# Antibody mutations against DNA-binding protein HU-B

Target, bacterial DNA-binding protein HU-B: MNKTELIAAIAEQSGLTKAEATRALQAFECAVIDELAGGGEVALTGFGTFRAVKVEARNGRNPKTGETILLPAHTAPKFKAGKALKDAVNP

Starting antibody Fv, with VH and VL each numbered sequentially: VH: QVQLVQSGAEVKKPGASVKVSCKAFGYTKRSYNDHWVRQAPGQGLEWVGWILPRNGNTNYAQKFQGRVTMTRDTSISTAYMELSRLRSDDTAVYYCARNRLPVLYLPIWGQGTMVTVSS VL: DIQMTQSPSSVSASVGDRVTIACRASESIDADLNWYQQRPGKAPQLLIYAASVLHSGVPSRFSGSGSGTDFTLTINSLQPEDFATYYCQQMDEDTSTFGGGTKLEIK

Modelled complex:
């Protein structure tokens, strides 16, 4: 299922037009990106939580030289699945 | 209500470089890319590339690889496009435009900067 | 690179006419196709995104359709302010390509 097909499914299930569902889905995506970029999270209780997780700096190796290199700390976006979603994929 | 205001017209000789600026006005906390698009006189629109101001990442159209450099100064909300080794066929209006991530359309455009390359 | 082929390159029409402009992608782009209007001496303005969604403030006489490789912009009942050049655009996360443009002229 691609984004266009998801929009059609949302429109059908909600009674929205495809144009309205497109705008709603884009607004959802934008809101999640902006919230995570600001250091917050988006919790959809029962479904899952979008959050930014700090990944610590660590040592790695340059594969060409074998020398130790620093892999810098960064922030990674993650999705923590809720119970309903976990149960649905594990019957 | 974001506005993009570009630097003024430039006249350059072949072989020179030009640096066009694009300053954003208005409140935004949003994640976005700044795109550059040019239009030669009487011709269509040509995409040059984008920059992500948050981290400085860029992607350029293959035609401009090696001649274009996009940079930014986030402290003054300004993006830059520099084009080097100018030729007469680089004469164009250069636009900046902005999309909010992750949308795939350009709703906000600067007014354009005319760059004329003549001997 | 994806190539965008726009046709016709120009069209003459009268106020009140219906005009259709075509855009074809060299490979499937799903619905990631936008339309822009450019009046002489002005920056382009977004009309339609996602192939068929009207941008805020765009009159309902404009409509877009298509998916995959074949797309159309339709203007029902042309108004004097609609005489401009129209561009289609493919855009993904990495790159973008514009069509060659269609100049709509008054007959």
């Amino acid at each position: 299922m691609n984004k266009t097909e998801l929009i059609a499914a949302i429109a059908e299930q909600s009674g929205l037009t495809k144009a309205e569902a497109t705008r709603a889905l884009q607004a959802f995506e934008c809101a999640v990106i902006d919230e995570l970029a600001g250091g917050g999270e988006v919790a959809l209780t029962g479904f899952g939580t979008f959050r930014a997780v700090k990944v610590e700096a660590r040592n790695g190796r340059n594969p060409k030289t074998g020398e130790t290199i620093l892999l810098p700390a960064h922030t990674a976006p993650k999705f923590k699945a809720g119970k309903a979603l976990k149960d649905a994929v594990n019957p | 209500q974001v506005q993009l205001v570009q630097s003024g017209a430039e006249v350059k000789k072949p072989g020179a470089s030009v640096k066009v600026s694009c300053k954003a006005f208005g409140y935004t906390k949003r994640s976005y890319n700044d795109h550059w698009v040019r239009q030669a006189p009487g011709q269509g629109l040509e995409w040059v590339g984008w920059i992500l101001p948050r981290n400085g990442n860029t992607n350029y159209a293959q035609k401009f690889q090696g001649r274009v450099t996009m940079t930014r100064d986030t402290s003054i909300s300004t993006a830059y496009m520099e084009l080097s080794r100018l030729r007469s066929d680089d004469t164009a209006v250069y636009y900046c435009a902005r999309n909010r991530l992750p949308v795939l359309y350009l709703p906000i455009w600067g007014q354009g900067t005319m760059v004329t390359v003549s001997s | 690179d994806i190539q965008m082929t726009q046709s016709p390159s120009s069209v003459s029409a009268s106020v009140g006419d219906r005009v259709t402009i075509a855009c074809r992608a060299s490979e499937s782009i799903d619905a990631d196709l936008n339309w822009y209007q450019q009046r002489p001496g002005k920056a382009p303005q977004l009309l339609i995104y996602a192939a068929s969604v009207l941008h805020s403030g765009v009159p309902s006489r404009f409509s877009g359709s298509g998916s995959g490789t074949d797309f159309t912009l339709t203007i029902n009942s042309l108004q004097p302010e609609d005489f401009a050049t129209y561009y289609c655009q493919q855009m993904d996360e990495d790159t973008s390509t514009f069509g060659g443009g269609t100049k709509l002229e008054i007959k």

All structures here, and all verdicts on whether a mutation helps, harms or preserves binding, are computed rather than measured.

## Trial 1: VL Y49N

The starting design is the first reference for comparison. Its framework residue VL Y49 only grazes target T22, R23 and Q26. Does changing it to asparagine do anything to binding at all?

Prediction: Yes, it strengthens it, and this variant becomes the reference. VL N49 forms a hydrogen bond to target Q26. A short amide probably meets this polar partner better than the bulky ring does.

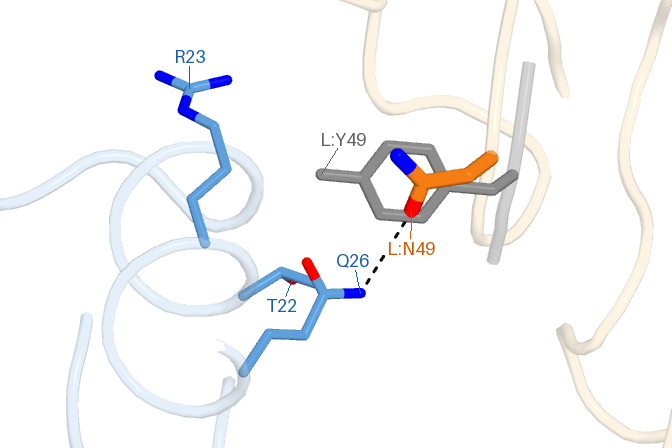
VL Y49N, with the old side chain in gray, the new one in orange, and target T22, R23 and Q26 in blue. Here and below, any dashes link polar atoms that lie close in one sampled model; the description keeps to bonds found in a majority of the models.

## Trial 2: VH R100N

In CDR-H3, VH R100 rests against target C30 and forms a salt bridge with target D34. Does asparagine here favour binding or disfavour it?

Prediction: It disfavours it, so the reference keeps arginine. VH N100 makes no lasting contact with the target. Asparagine may simply be too small to reach this stretch of helix.

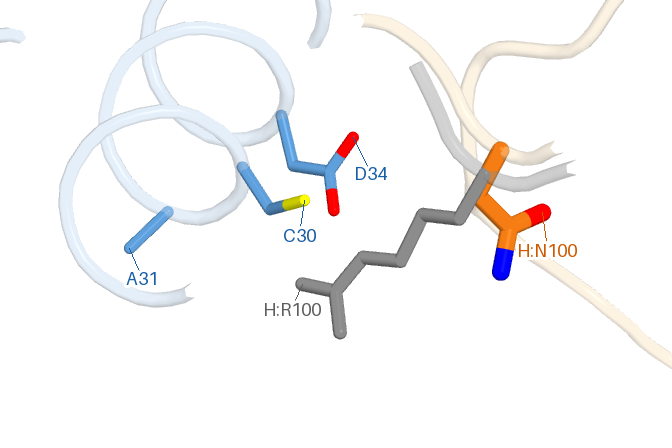
VH R100N with target C30, A31 and D34.

## Trial 3: VL S52Y

VL S52, in CDR-L2, has no consistent partner on the target. Would a tyrosine here hurt the binder's grip?

Prediction: No, it would improve it, and the mutation joins VL Y49N in the reference. VL Y52 lies against target K18 and A19 and hydrogen-bonds to target T22. Tyrosine seems to span a gap that serine cannot, offering both a broad ring for packing and a polar tip.

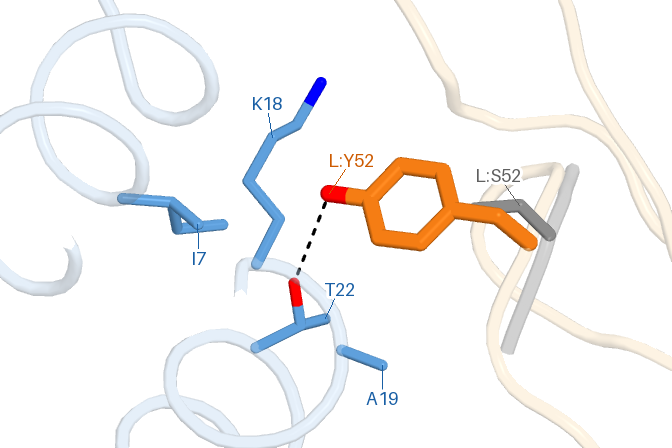
VL S52Y with target I7, K18, A19 and T22.

## Trial 4: VH R100V

The reference's VH R100 contacts target C30 and pairs with the charge of target D34. Does replacing it with valine affect binding at all?

Prediction: Yes, it weakens it, and arginine stays. VH V100 has no stable hold on the target, probably because it is short and nonpolar. Two other contacts also go: the hydrogen bond from the VH S31 backbone to target D34, and the packing of VH V103 against target Q26.

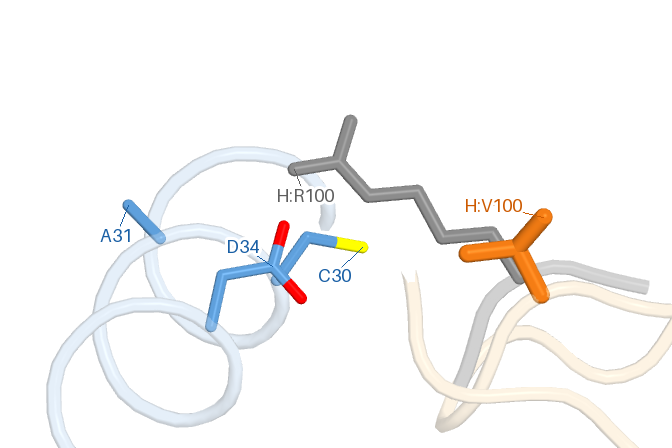
VH R100V with target C30, A31 and D34.

## Trial 5: VH R100H

Histidine now replaces VH R100, the CDR-H3 partner of target C30 and D34. Does this mutation favour binding or disfavour it?

Prediction: Neither, it seems, and the reference is unchanged. VH H100 only brushes target C30, the salt bridge is gone, and VH V103 comes away from target Q26. The contacts do not explain why histidine is tolerated, but the result suggests that the salt bridge is not indispensable.

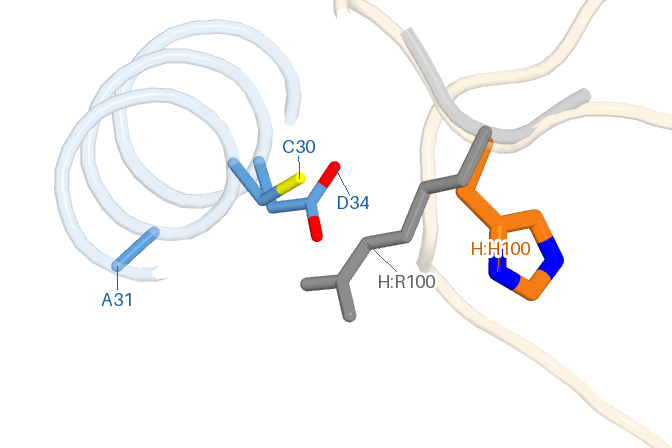
VH R100H with target C30, A31 and D34.

## Trial 6: VL Y52D

In CDR-L2, VL Y52 covers target K18 and A19 and shares a hydrogen bond with target T22. Would the aspartate variant loosen the binder's hold?

Prediction: Yes, it would weaken binding, so tyrosine is kept. VL D52 retains only a glancing contact with target K18. A negative charge near lysine might look attractive, but it apparently cannot make up for the lost packing and hydrogen bond.

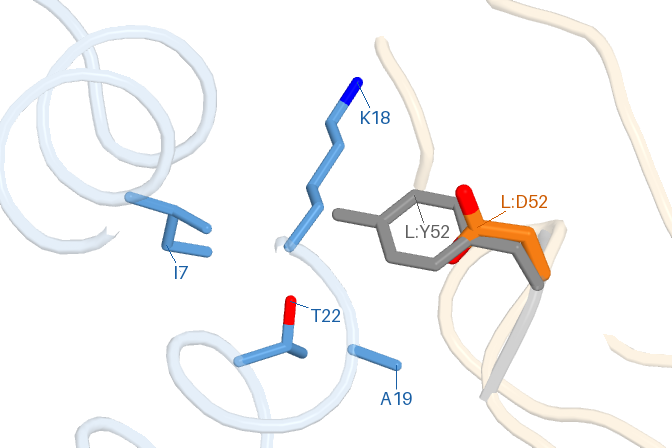
VL Y52D with target I7, K18, A19 and T22.

## Trial 7: VH L101W

VH L101, in CDR-H3, lightly touches target C30 and I33. Does tryptophan here make any difference to binding?

Prediction: Yes, it weakens it, and leucine remains. VH W101 does settle against target I33, so the contacts alone do not account for the loss. One possibility is that the large ring fits poorly within the loop, at a cost that outweighs the added packing.

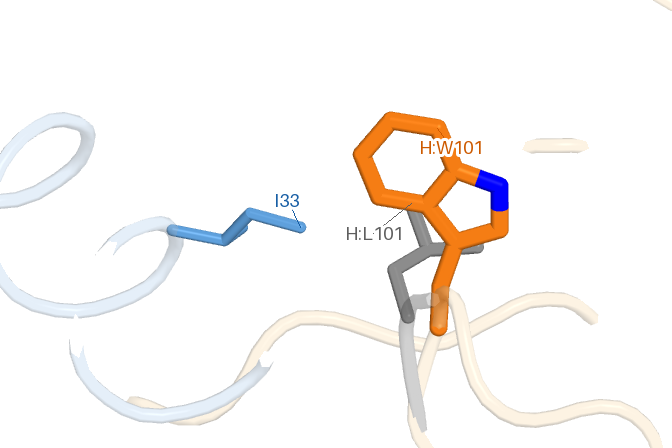
VH L101W with target I33.

## Trial 8: VH R100L

VH R100 lies along target C30 and makes its salt bridge to target D34. Is binding favoured or disfavoured with leucine in its place?

Prediction: It is strongly disfavoured, and the reference stands. VH L100 finds no steady partner. VH R30 gains a contact with target C30, but the VH S31 backbone loses its bond to target D34 and VH V103 leaves target Q26. A purely hydrophobic side chain probably suits the neighbourhood of an aspartate poorly and may unsettle the surrounding loops.

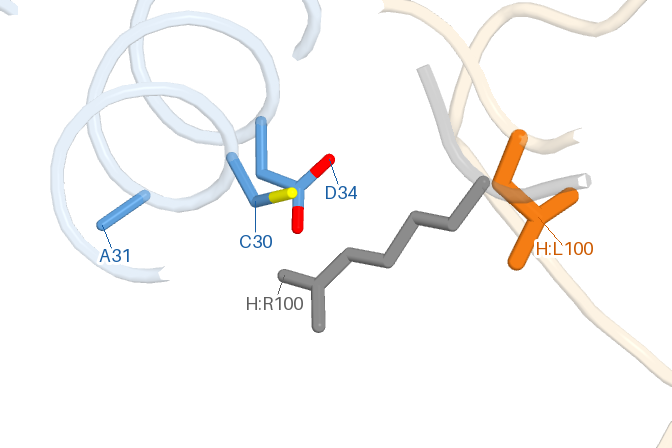
VH R100L with target C30, A31 and D34.

## Trial 9: VL Y52Q

VL Y52 packs against target K18 and A19 while hydrogen-bonding to target T22. Would glutamine here hurt the binder's grip?

Prediction: Yes, binding would weaken, and the reference keeps tyrosine. VL Q52 merely skims target K18. Glutamine can form hydrogen bonds, yet it makes none to target T22 in the model. Since serine, aspartate and glutamine all trail tyrosine, the ring's reach and flat surface are the likely advantage.

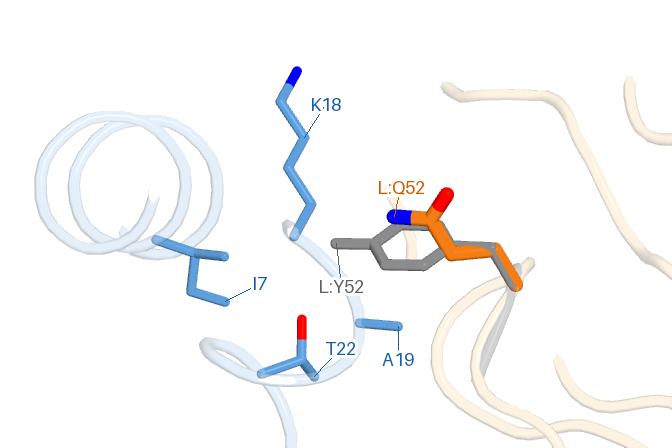
VL Y52Q with target I7, K18, A19 and T22.

## Trial 10: VH L101I

VH L101 sits at the edge of contact with target C30 and I33. Does swapping it for its isomer, isoleucine, do anything to binding?

Prediction: Not really, it is neutral, and the mutation is not carried forward. VH I101 touches the same two residues just as lightly. With size and hydrophobicity preserved, moving the branch point appears to matter little.

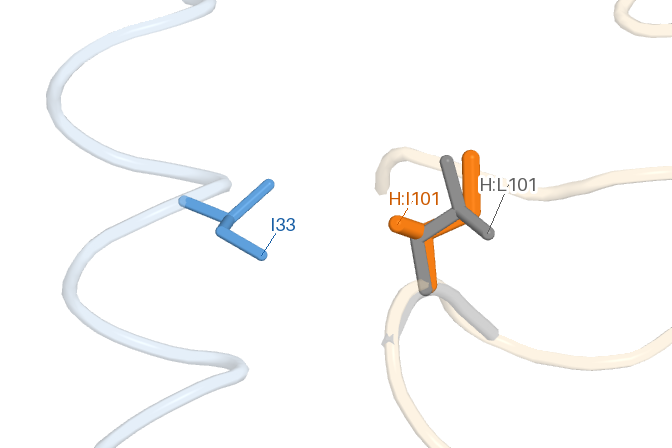
VH L101I with target I33.

## Trial 11: VL V53L

VL V53, in CDR-L2, nestles against target A19, T22 and R23. Does the longer leucine favour binding or disfavour it?

Prediction: It disfavours it, so valine stays. VL L53 reaches the same three residues, but VL Y52 loses its packing with target A19, as does VH V103 with target Q26. Valine probably fills this space already, and extra bulk may nudge the two surfaces apart.

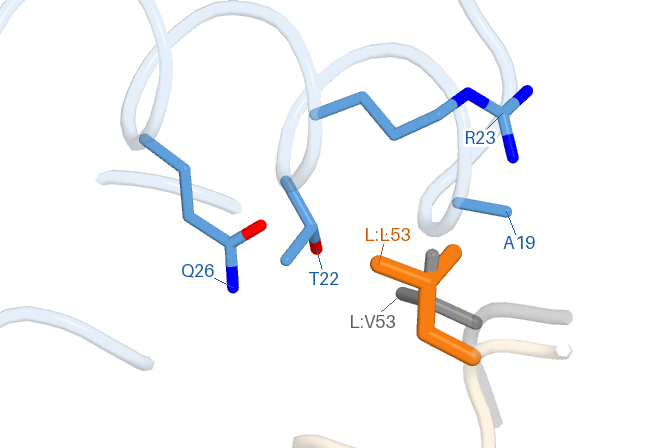
VL V53L with target A19, T22, R23 and Q26.

## Trial 12: VH S31D

In CDR-H1, VH S31 hydrogen-bonds through its backbone to target D34. Would the aspartate variant hurt the binder's hold on the target?

Prediction: Yes, it would weaken binding greatly, and serine is retained. VH D31 has no persistent target contact, and VH V103 no longer rests on target Q26. Repulsion between the two aspartates is the likely cause. Even a backbone hydrogen bond can depend on the side chain next to it.

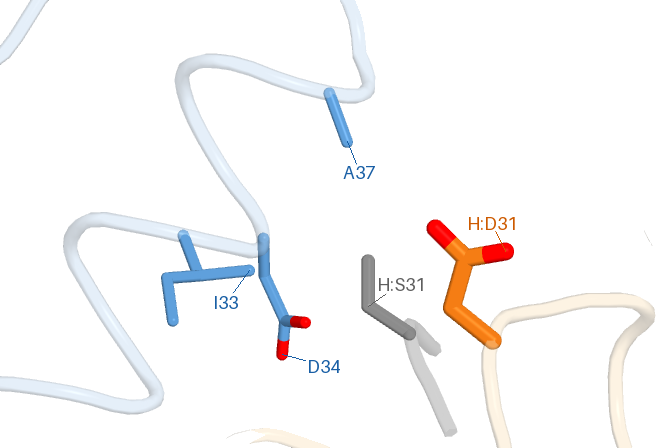
VH S31D with target I33, D34 and A37.

## Trial 13: VL T95F

VL T95, in CDR-L3, makes no regular contact with the target. Does phenylalanine here change binding at all?

Prediction: Not really, and the reference keeps threonine. VL F95 does not engage the target either. The position seems too far away for a larger side chain to find anything to pack against.

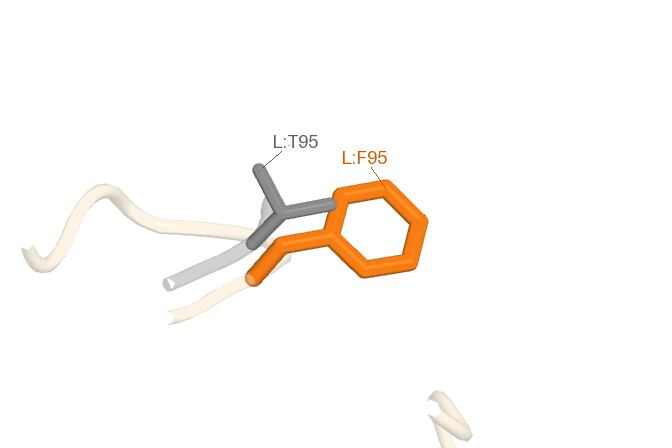
VL T95F, with no target residue near enough to be drawn.

## Trial 14: VH V103L

VH V103, in CDR-H3, leans on target Q26. Does lengthening it to leucine favour binding or disfavour it?

Prediction: It favours it, and the mutation enters the reference alongside VL Y49N and VL S52Y. VH L103 keeps the contact with target Q26 and extends to target C30. These residues lie about one helical turn apart, and leucine is probably just long enough to cover both.

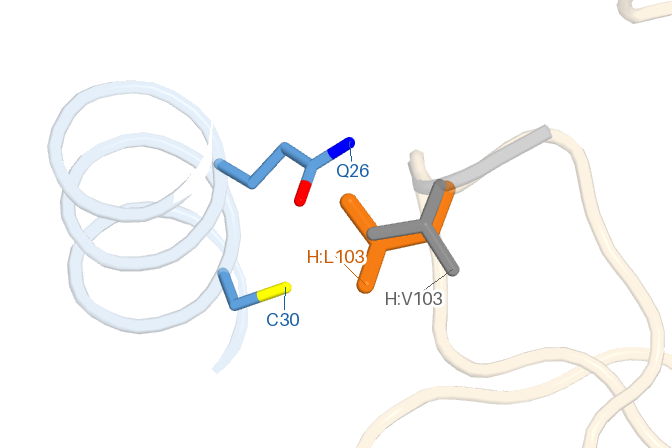
VH V103L with target Q26 and C30.

## Trial 15: VH L101D

In the updated reference, VH L101 still only grazes target C30 and I33. Would aspartate here hurt the binder's grip?

Prediction: Yes, it would weaken binding, so leucine stays. VH D101 keeps those faint contacts, but VH P102 loses its packing against target C30, and the VH S31 backbone bond to target D34 disappears. A negative charge may be unwelcome beside a nonpolar patch flanked by the acidic target E29 and D34.

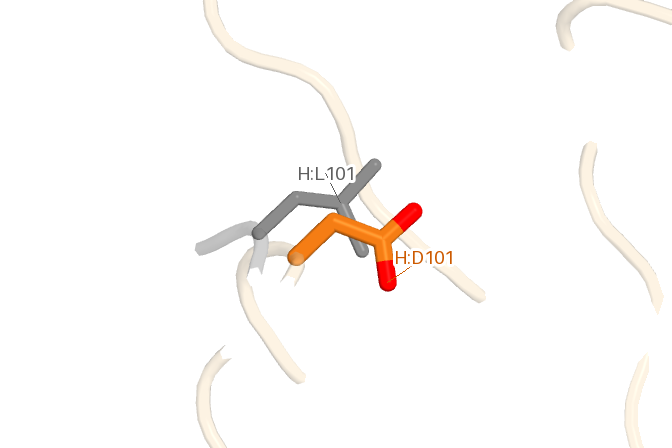
VH L101D, with no target residue near enough to be drawn.

## Trial 16: VH P102A

VH P102, in CDR-H3, sits against target E29, C30 and I33. Does alanine here do anything to binding?

Prediction: Not really, it is about neutral, and the reference keeps proline. VH A102 retains only a light touch on target I33. The contacts leave it unclear why giving up this packing costs so little.

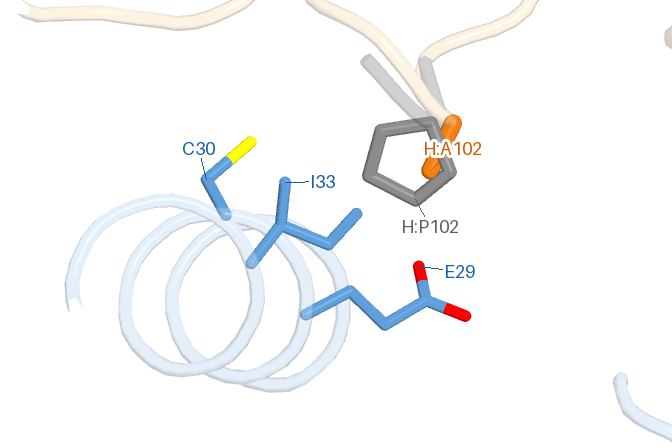
VH P102A with target E29, C30 and I33.

## The best design

The best design in the series carries VL Y49N, VL S52Y and VH V103L. It is predicted to bind far better than the starting design, with moderate confidence in the modelled interface.

Its sequence: VH: QVQLVQSGAEVKKPGASVKVSCKAFGYTKRSYNDHWVRQAPGQGLEWVGWILPRNGNTNYAQKFQGRVTMTRDTSISTAYMELSRLRSDDTAVYYCARNRLPLLYLPIWGQGTMVTVSS VL: DIQMTQSPSSVSASVGDRVTIACRASESIDADLNWYQQRPGKAPQLLINAAYVLHSGVPSRFSGSGSGTDFTLTINSLQPEDFATYYCQQMDEDTSTFGGGTKLEIK

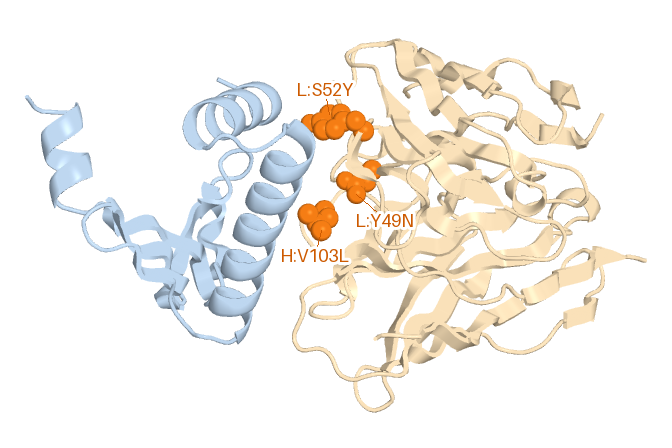
The whole final complex, with the target in pale blue, the binder in pale orange, and the side chains that differ from the start as orange spheres.

## What HU-B wants from a binder

The modelled interface follows a helical face of the target from K18 to D34. At one end, the predictions favour tyrosine at VL 52, packing against target K18 and A19 and hydrogen-bonding to target T22. Beside it they favour a compact valine at VL 53, against target A19, T22 and R23, and a short amide at VL 49 to bond with target Q26.

Further along, they favour leucine at VH 103, spanning target Q26 and C30. Target D34 is met by VH R30, the small polar VH S31 and VH R100, for which histidine is the only tested substitute that holds up. VH P102 covers target E29, C30 and I33, although alanine does about as well. VH 101 hardly contacts the target, yet does best with leucine or isoleucine.

The predictions argue against negative charge at VH 31 or VH 101, near the target's acidic residues, and against asparagine, valine and especially leucine at VH 100. They also disfavour trading the VL 52 ring for a smaller polar side chain. Extra bulk is expected to help where it reaches new surface, as at VL 52 and VH 103, but it adds nothing at VL 95 and is best avoided at VL 53 and VH 101.